The target is pseudoazurin, a small copper protein that carries electrons in bacteria, and the binder is a nanobody. The site poses a mixed chemical problem. One part is a strand surface, where Val16, Phe19 and Leu20 offer greasy contacts beside the positive charge of Lys21. The other is a pair of helices, where Ala111, Leu115, Ala121 and Leu122 sit close to the polar Gln118 and the negative Glu117. A binder has to cover the hydrophobic parts, satisfy the polar ones and fit its loops into the space between. Structures and binding changes alike are computed here, and no experiment has confirmed them.

Target, pseudoazurin: MMSTDPNDPSVAMSFVPAFLKIEKGDTVIFEATQKGHNSATKKGMLPDGAKKWNGRINKSIEVTFDTDGTYGYFCVPHYSVGMVGLILVGDYSVNLEEARKVKQRGKAKKAFNALFEQADALK

Starting nanobody, the first template: QVKLQESGGGLVQPGGSLRLSCASSVPILRFYFTGWYRQAPGKQRELVAGILIPYGPKYADSVKGRFTISRDDAKNTVFLQMNSLTTEDTAVYYCNAKDATIRKENDYWGQGTQVTVSS

Predicted starting complex, target first:
């Protein structure tokens, strides 16, 4: 879910949830519930053989995950404010450390650090 | 399976303080959301404060500056510090957590703890 809620600023410029653990074969819908957002894979933050996605602004997209791994993604216009997310699929350990090593900036760095801390707690 | 247990409610005079605790039977880092809701008689349950990972704490406008949500990951406990209480804060307070792993049940609630602010 891609959201800006003027009545609840805690969901502004957010993916809700920003952290998911799913299984191979599962489908995630990035719903455009608020204007100004998209979902795109972050370079280097996907397992080998997986397909990238880059949704259009204001368009919902549907992604089916056929490859185990750790997937980092972001809202392109709102990366600098930390609008990022992490999806863990099946045996996500296969590229977890490679995904963690991708350099991030500013609020996105803090957000991804928190997401990877959650990933470490699931083991 | 997942159990959330609130404590710390009670009767307090206006202007007083209470600290609510919510102990989780599982690591709270498992949840993408942990927070507090409240429900007064005849009213809808409303969000009071929450932590939505990876974002910072958020508060209902009616409690901003008076309430502070926090958590202790090592103790698997979420707290709500409530200061400067008024009679409008009287309600049953519920702990809520939402699981990041997709399961049959992903949305967990405590039993609730009564907070009564009365002179």

Numbering runs sequentially along each chain as shown. In the nanobody, CDR1 contributes residues 29 to 32 to the interface, CDR2 residues 52 to 58, and CDR3 residues from 100 onward.

## Candidate 1: Ala100 to Arg and Ile102 to Trp

Were the binder to take on Ala100 to Arg and Ile102 to Trp, both in CDR3, the predicted result would be a loss of binding. In the template, Ala100 rests on target Phe19 and Ile102 on target Leu20, and each shares a backbone-to-backbone hydrogen bond with target Lys21. Neither new side chain can be placed reliably, so its contacts cannot be read. A likely reason is size: two much bulkier groups, one of them charged and near Lys21, enter a closely fitted strand contact. The pair does not show which replacement matters more. The template is unchanged.

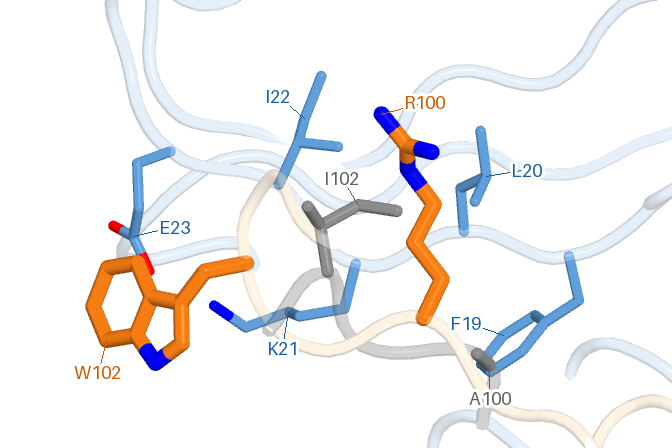
Ala100 to Arg and Ile102 to Trp laid onto the earlier pose, with the old side chains gray, the new ones orange and target residues Phe19, Leu20, Lys21, Ile22 and Glu23 blue. The close-ups each come from a single predicted structure, whose polar contacts are dashed; only those that persist from model to model count as bonds in the text.

## Candidate 2: Tyr32 to Phe and Tyr55 to Val

By the model's estimate, Tyr32 to Phe in CDR1 with Tyr55 to Val in CDR2 appears to be roughly neutral for binding. Phe32 keeps the contact that Tyr32 makes with target Pro17, as expected when only a hydroxyl is removed. Tyr55 changes more. It lies against target Ser14 and Ala18, and its side chain hydrogen-bonds to the backbone of Phe15; Val55 gives up that bond and only grazes Ser14. Nearby, Pro54 gains Ala18 while Arg30 loses Leu122. The contacts alone do not explain why so little changes overall. The template keeps both tyrosines.

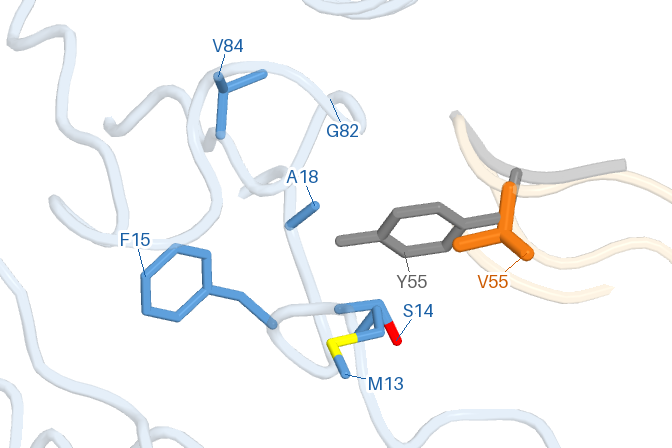
Tyr55 to Val, shown with target residues Met13, Ser14, Phe15, Ala18, Gly82 and Val84.

## Candidate 3: Ile102 to Val and Lys104 to Arg

Once the Ile102 to Val and Lys104 to Arg variant is adopted, the binder is predicted to bind the target more tightly. Both positions are in CDR3. Val102 keeps the backbone hydrogen bond with target Lys21, and its side chain now meets Ile22 rather than Leu20. Residue 104 has no lasting target contact before or after. Next to it, the unchanged Arg103 gains a salt bridge with target Asp26 and a contact with Glu23, while Lys58 reaches Asp8. Opposite charges meeting at Arg103 may account for part of the gain, though the two replacements cannot be credited separately. Val102 and Arg104 enter the template.

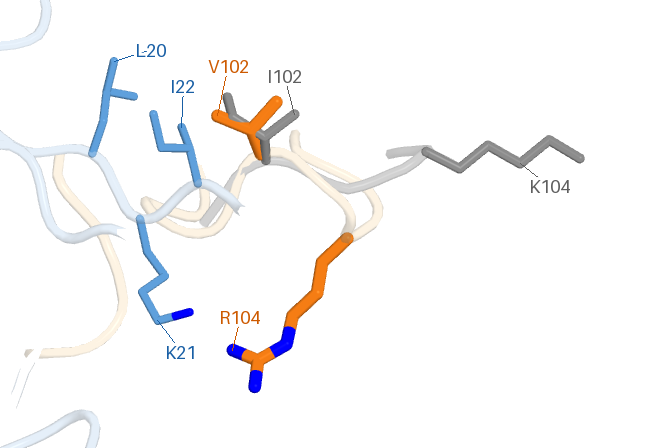
Ile102 to Val and Lys104 to Arg, shown with target residues Leu20, Lys21 and Ile22.

## Candidate 4: Tyr32 to Leu and Leu52 to Ile

Now, when it comes to Tyr32 to Leu in CDR1 and Leu52 to Ile in CDR2, predicted binding to the target gets much worse. In the template, Tyr32 covers target Pro17 and Leu52 sits on Val16. The model places neither new side chain with confidence. Leucine is hydrophobic but lacks a flat aromatic ring to lay against proline, which may be part of the trouble. Because the changes arrive together, the blame cannot yet be divided. The template still carries Tyr32 and Leu52.

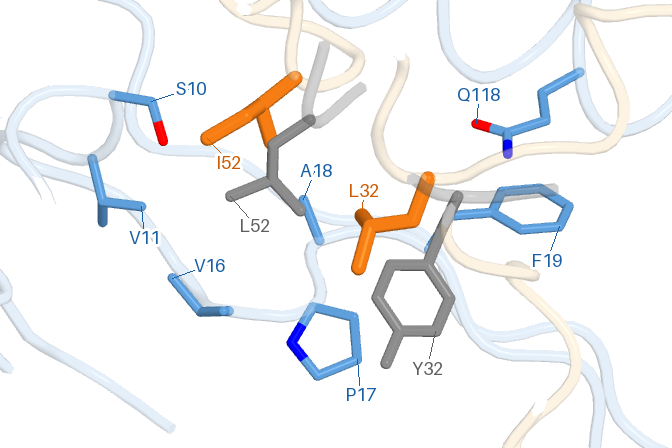
Tyr32 to Leu and Leu52 to Ile, shown with target residues Ser10, Val11, Val16, Pro17, Ala18, Phe19 and Gln118.

## Candidate 5: Leu29 to Ile and Phe31 to Leu

With Leu29 to Ile and Phe31 to Leu in place, both in CDR1, the binder is predicted to underperform the template by a wide margin. Ile29 holds on to the backbone hydrogen bond with target Gln118 and still touches Ala121, though it trades Glu117 for the side of Gln118. Residue 31 fares differently: the backbone of Phe31 hydrogen-bonds to Gln118, and with Leu31 that bond is gone. Val102 also loses its backbone bond with Lys21. The lost hydrogen bonds plausibly contribute, but the pair leaves the two positions entangled. The template is kept.

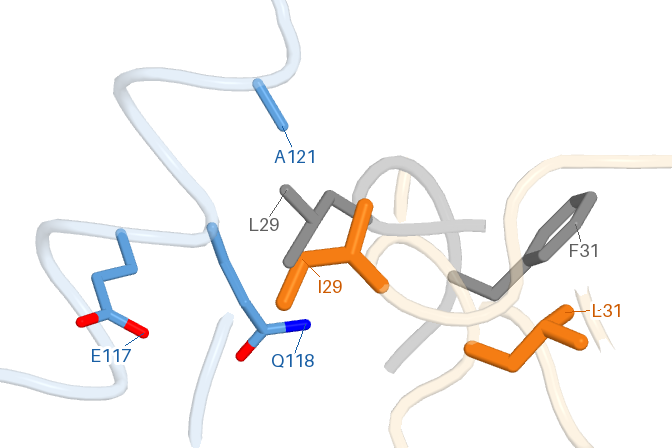
Leu29 to Ile and Phe31 to Leu, shown with target residues Glu117, Gln118 and Ala121.

## Candidate 6: Pro54 to Leu and Lys58 to Arg

Predicted binding after Pro54 to Leu and Lys58 to Arg, both in CDR2, is weaker. Pro54 nestles against target Ala111 and Leu115, and Leu54 keeps both while adding Ala18. Lys58 forms a salt bridge with target Asp8; Arg58 forms one with Asp5 instead and lies along Val11. On paper the new contacts look as good as the old, so they do not explain the decline. The case is a caution against judging a design by its list of contacts. Pro54 and Lys58 remain.

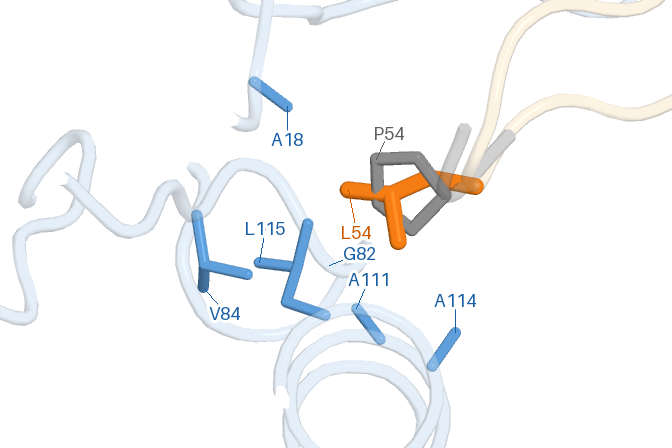
Pro54 to Leu, shown with target residues Ala18, Gly82, Val84, Ala111, Ala114 and Leu115.

## Candidate 7: Phe31 to Ser

Were the binder to take on Phe31 to Ser in CDR1, the predicted result would be a severe loss of binding. The backbone hydrogen bond from residue 31 to target Gln118 disappears, as it did with Leu31, and Ser31 just brushes that residue. Contacts from Lys58 to Asp8 and from Arg103 to Glu23 go too. The Phe31 side chain has no listed target contact of its own, so its value may be indirect: losing the large aromatic group goes along with losing the backbone bond. The template retains Phe31.

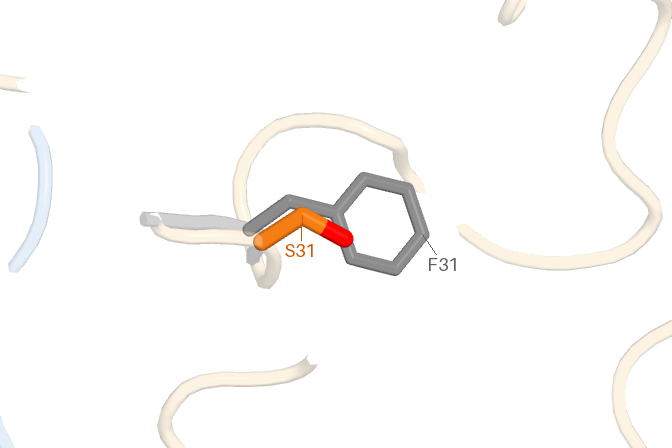
Phe31 to Ser, with no target residue close enough to be drawn.

## Candidate 8: Leu29 to Tyr and Pro57 to Ile

By the model's estimate, Leu29 to Tyr in CDR1 with Pro57 to Ile in CDR2 appears to compromise binding badly. Leu29 touches target Glu117 and Ala121 and hydrogen-bonds through its backbone to Gln118, whereas Pro57 has no lasting target contact. Neither replacement settles into a trustworthy position. Tyrosine is larger than leucine and carries a polar hydroxyl, so it may fit poorly beside Ala121, but the effect of Ile57 is not separated. The template does not change.

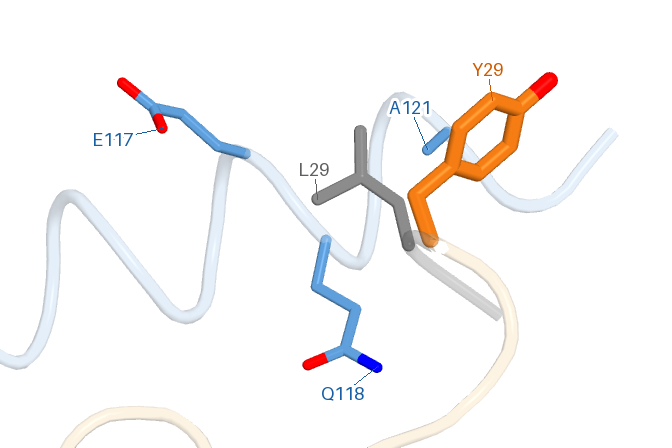
Leu29 to Tyr, shown with target residues Glu117, Gln118 and Ala121.

## Candidate 9: Leu52 to Ile

Once the Leu52 to Ile variant is adopted, the binder is predicted to bind the target more tightly. Ile52, in CDR2, rests on target Val16 just as Leu52 does. Around it, Leu29 shifts from Glu117 to Gln118, Tyr55 gains Phe15, and Lys58 gives up its contact with Asp8. Isoleucine has the same size and greasiness as leucine but a different shape, which may suit this spot better. The result also clarifies candidate 4, tested on the same template: Ile52 alone is not harmful, so suspicion falls on Leu32 or on the combination. Ile52 joins the template.

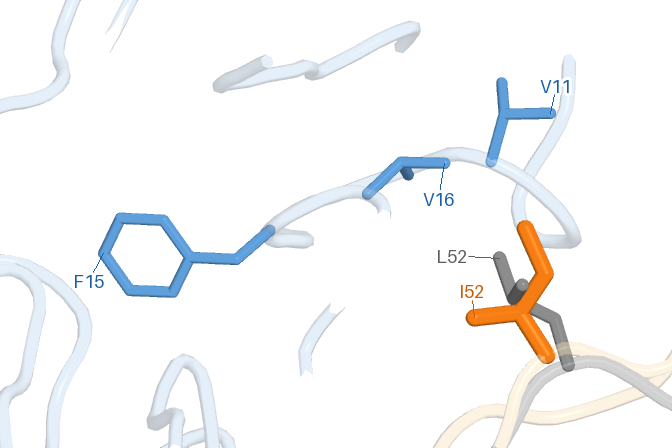
Leu52 to Ile, shown with target residues Val11, Phe15 and Val16.

## Candidate 10: Tyr32 to Trp and Thr101 to Ile

Now, when it comes to Tyr32 to Trp in CDR1 and Thr101 to Ile in CDR3, predicted binding to the target gets better. Tyr32 covers target Pro17; Trp32 covers Pro17 and Val16. Thr101 lies along target Lys21, and Ile101 does the same while also reaching Leu122. Both replacements offer more hydrophobic surface to a greasy part of the target, a reasonable explanation for the gain, although their shares are unknown. Trp32 and Ile101 are carried forward.

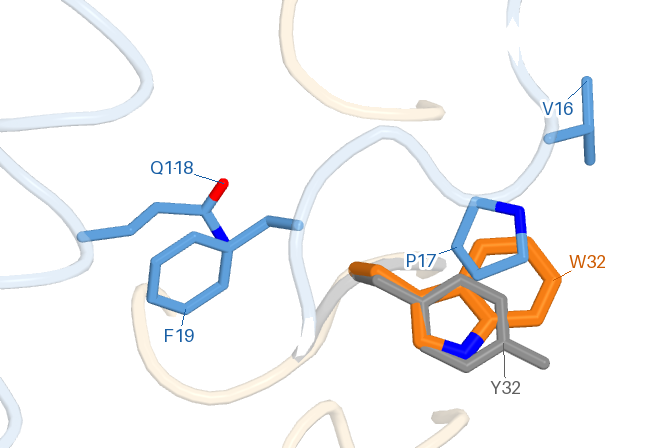
Tyr32 to Trp, shown with target residues Val16, Pro17, Phe19 and Gln118.

## Candidate 11: Ile53 to Leu

With Ile53 to Leu in place in CDR2, the binder is predicted to underperform the template. Ile53 touches target Ala114 and Gln118, while Leu53 keeps only Gln118. Farther away, Arg103 loses its salt bridge with Asp26 and its contact with Glu23. Size and polarity barely differ between these side chains, so shape is the likelier cause. The template keeps Ile53.

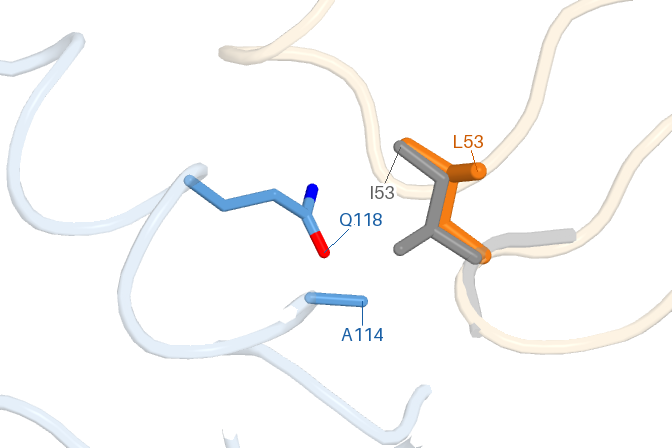
Ile53 to Leu, shown with target residues Ala114 and Gln118.

## Candidate 12: Ile101 to Gln

Predicted binding after Ile101 to Gln in CDR3 is weaker. Gln101 still meets target Lys21 and Leu122, the same partners as Ile101, and Tyr55 even gains a side-chain hydrogen bond to the backbone of Val84. What changes is polarity: an amide now faces hydrophobic Leu122, probably a poorer match than isoleucine. Ile101 stays in the template.

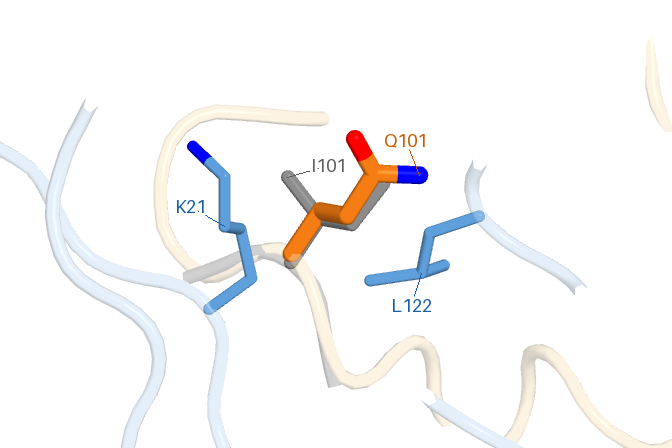
Ile101 to Gln, shown with target residues Lys21 and Leu122.

## Candidate 13: Pro54 to Ser and Tyr59 to Phe

Were the binder to take on Pro54 to Ser and Tyr59 to Phe, both in CDR2, the predicted result would be a large loss of binding. Pro54 rests on target Ala111 and Leu115; Ser54 leaves both and only skims Ala18. Tyr59 has little more than a glancing touch on Asp8, which Phe59 lacks. Tyr55 also loses its hydrogen bond to the backbone of Phe15. Small, polar serine covers the greasy helix surface poorly, a probable factor, though the pair alone cannot prove it. The template is retained.

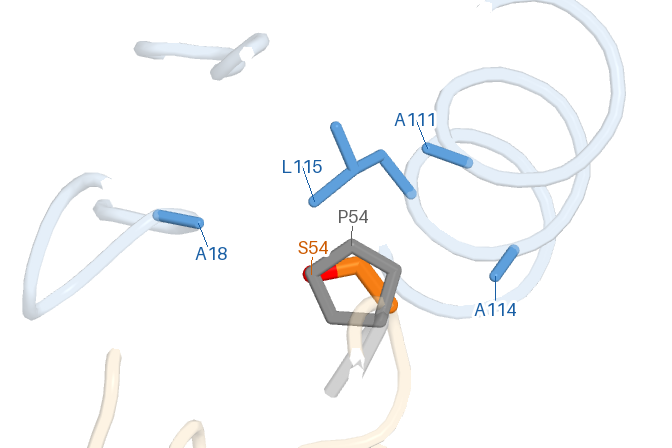
Pro54 to Ser, shown with target residues Ala18, Ala111, Ala114 and Leu115.

## Candidate 14: Tyr55 to Pro

By the model's estimate, Tyr55 to Pro in CDR2 appears to compromise binding severely. Tyr55 touches target Ser14 and Ala18 and hydrogen-bonds to the backbone of Phe15. Pro55 has none of these and meets Val11 instead, as the whole binder shifts on the target. Losing the tyrosine contacts cannot be the full story, since Val55 lost most of them at little predicted cost alongside Phe32. Proline's rigid backbone may be what disturbs the loop. Tyr55 remains.

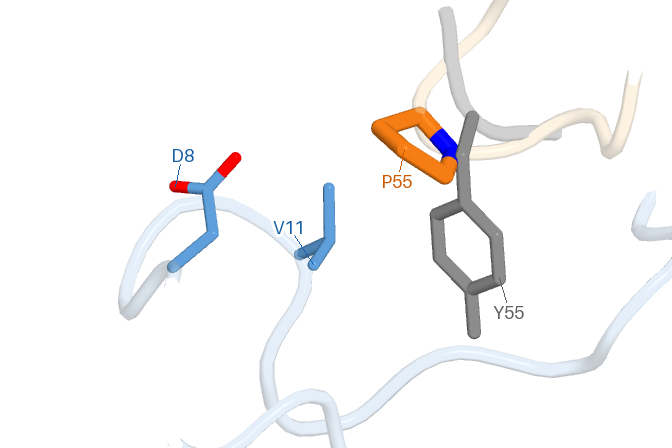
Tyr55 to Pro, with the old binder laid onto the new pose and target residues Asp8 and Val11 drawn.

## Candidate 15: Pro54 to Ser

Once the Pro54 to Ser variant is adopted, the binder is predicted to bind the target much more loosely. Ser54 again abandons target Ala111 and Leu115, leaving faint touches on Ser14, Phe15 and Ala18. Phe31 loses its backbone bond to Gln118, and Tyr55 its bond to the Phe15 backbone. With Tyr59 untouched, serine at 54 is enough to produce a large decline, consistent with the loss of hydrophobic cover. The template holds on to Pro54.

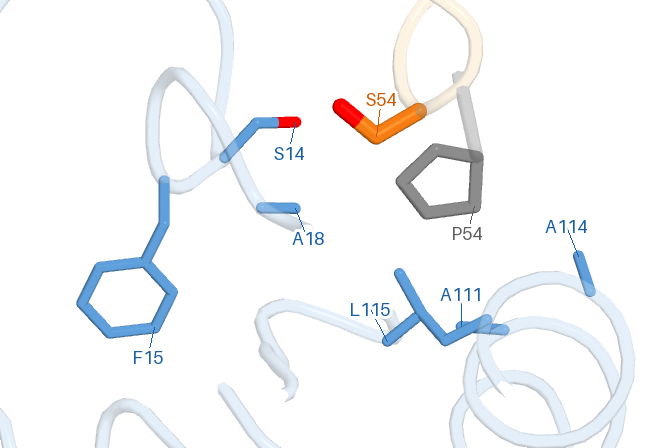
Pro54 to Ser, shown with target residues Ser14, Phe15, Ala18, Ala111, Ala114 and Leu115.

## Candidate 16: Ala100 to Trp

Now, when it comes to Ala100 to Trp in CDR3, predicted binding to the target gets far worse. Ala100 sits on target Phe19 and shares a backbone hydrogen bond with Lys21, but Trp100 has no dependable placement. Its aromatic character might seem to suit Phe19, yet its bulk probably does not fit where alanine did. The template keeps Ala100.

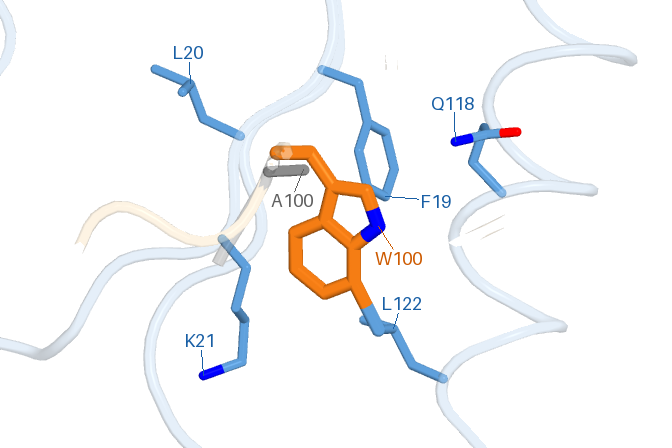
Ala100 to Trp, shown with target residues Phe19, Leu20, Lys21, Gln118 and Leu122.

## The final design

The best design is the template that emerged from candidate 10. It differs from the start by Trp32, Ile52, Ile101, Val102 and Arg104, and its predicted binding is far stronger.

Final nanobody: QVKLQESGGGLVQPGGSLRLSCASSVPILRFWFTGWYRQAPGKQRELVAGIIIPYGPKYADSVKGRFTISRDDAKNTVFLQMNSLTTEDTAVYYCNAKDAIVRRENDYWGQGTQVTVSS

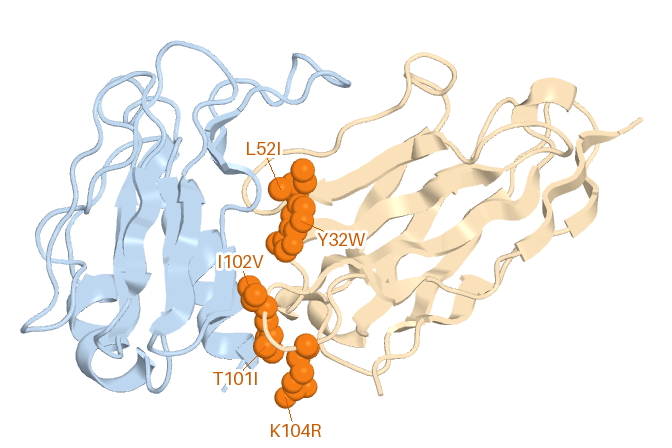
The whole final complex, with the target pale blue, the binder pale orange and the side chains that differ from the start as orange spheres.

## What this target wants from a binder

The predictions favor a binder that matches each part of the surface in kind. In CDR1, position 32 favors a broad aromatic group over Val16 and Pro17: tryptophan appears in a winning pair, phenylalanine in a neutral one and leucine in a losing one. Phe31 is worth keeping, since both leucine and serine there go with a lost backbone bond to Gln118 and a large decline. Leu29 is best left alone, though its replacements were only tried in pairs.

In CDR2, position 52 favors isoleucine against Val16, and position 53 favors isoleucine over leucine near Ala114. Position 54 favors proline against Ala111 and Leu115; serine is costly by itself, and leucine lost in a pair. Position 55 should avoid proline, while its tyrosine may be less essential than its contacts suggest. Lysine at 58 suits the acidic Asp8, but arginine there remains unresolved.

In CDR3, position 100 favors a small residue beside Phe19; tryptophan alone is very costly, and arginine lost in a pair. Position 101 favors isoleucine over glutamine near Leu122. At 102, valine belongs to a winning pair and tryptophan to a losing one, which hints at a modest hydrophobic side chain. Arg103 is well matched to Glu23 and Asp26, although it was never varied.

Above all, avoid bulk where the backbone runs close to Lys21, and avoid small polar groups over the greasy helix surface.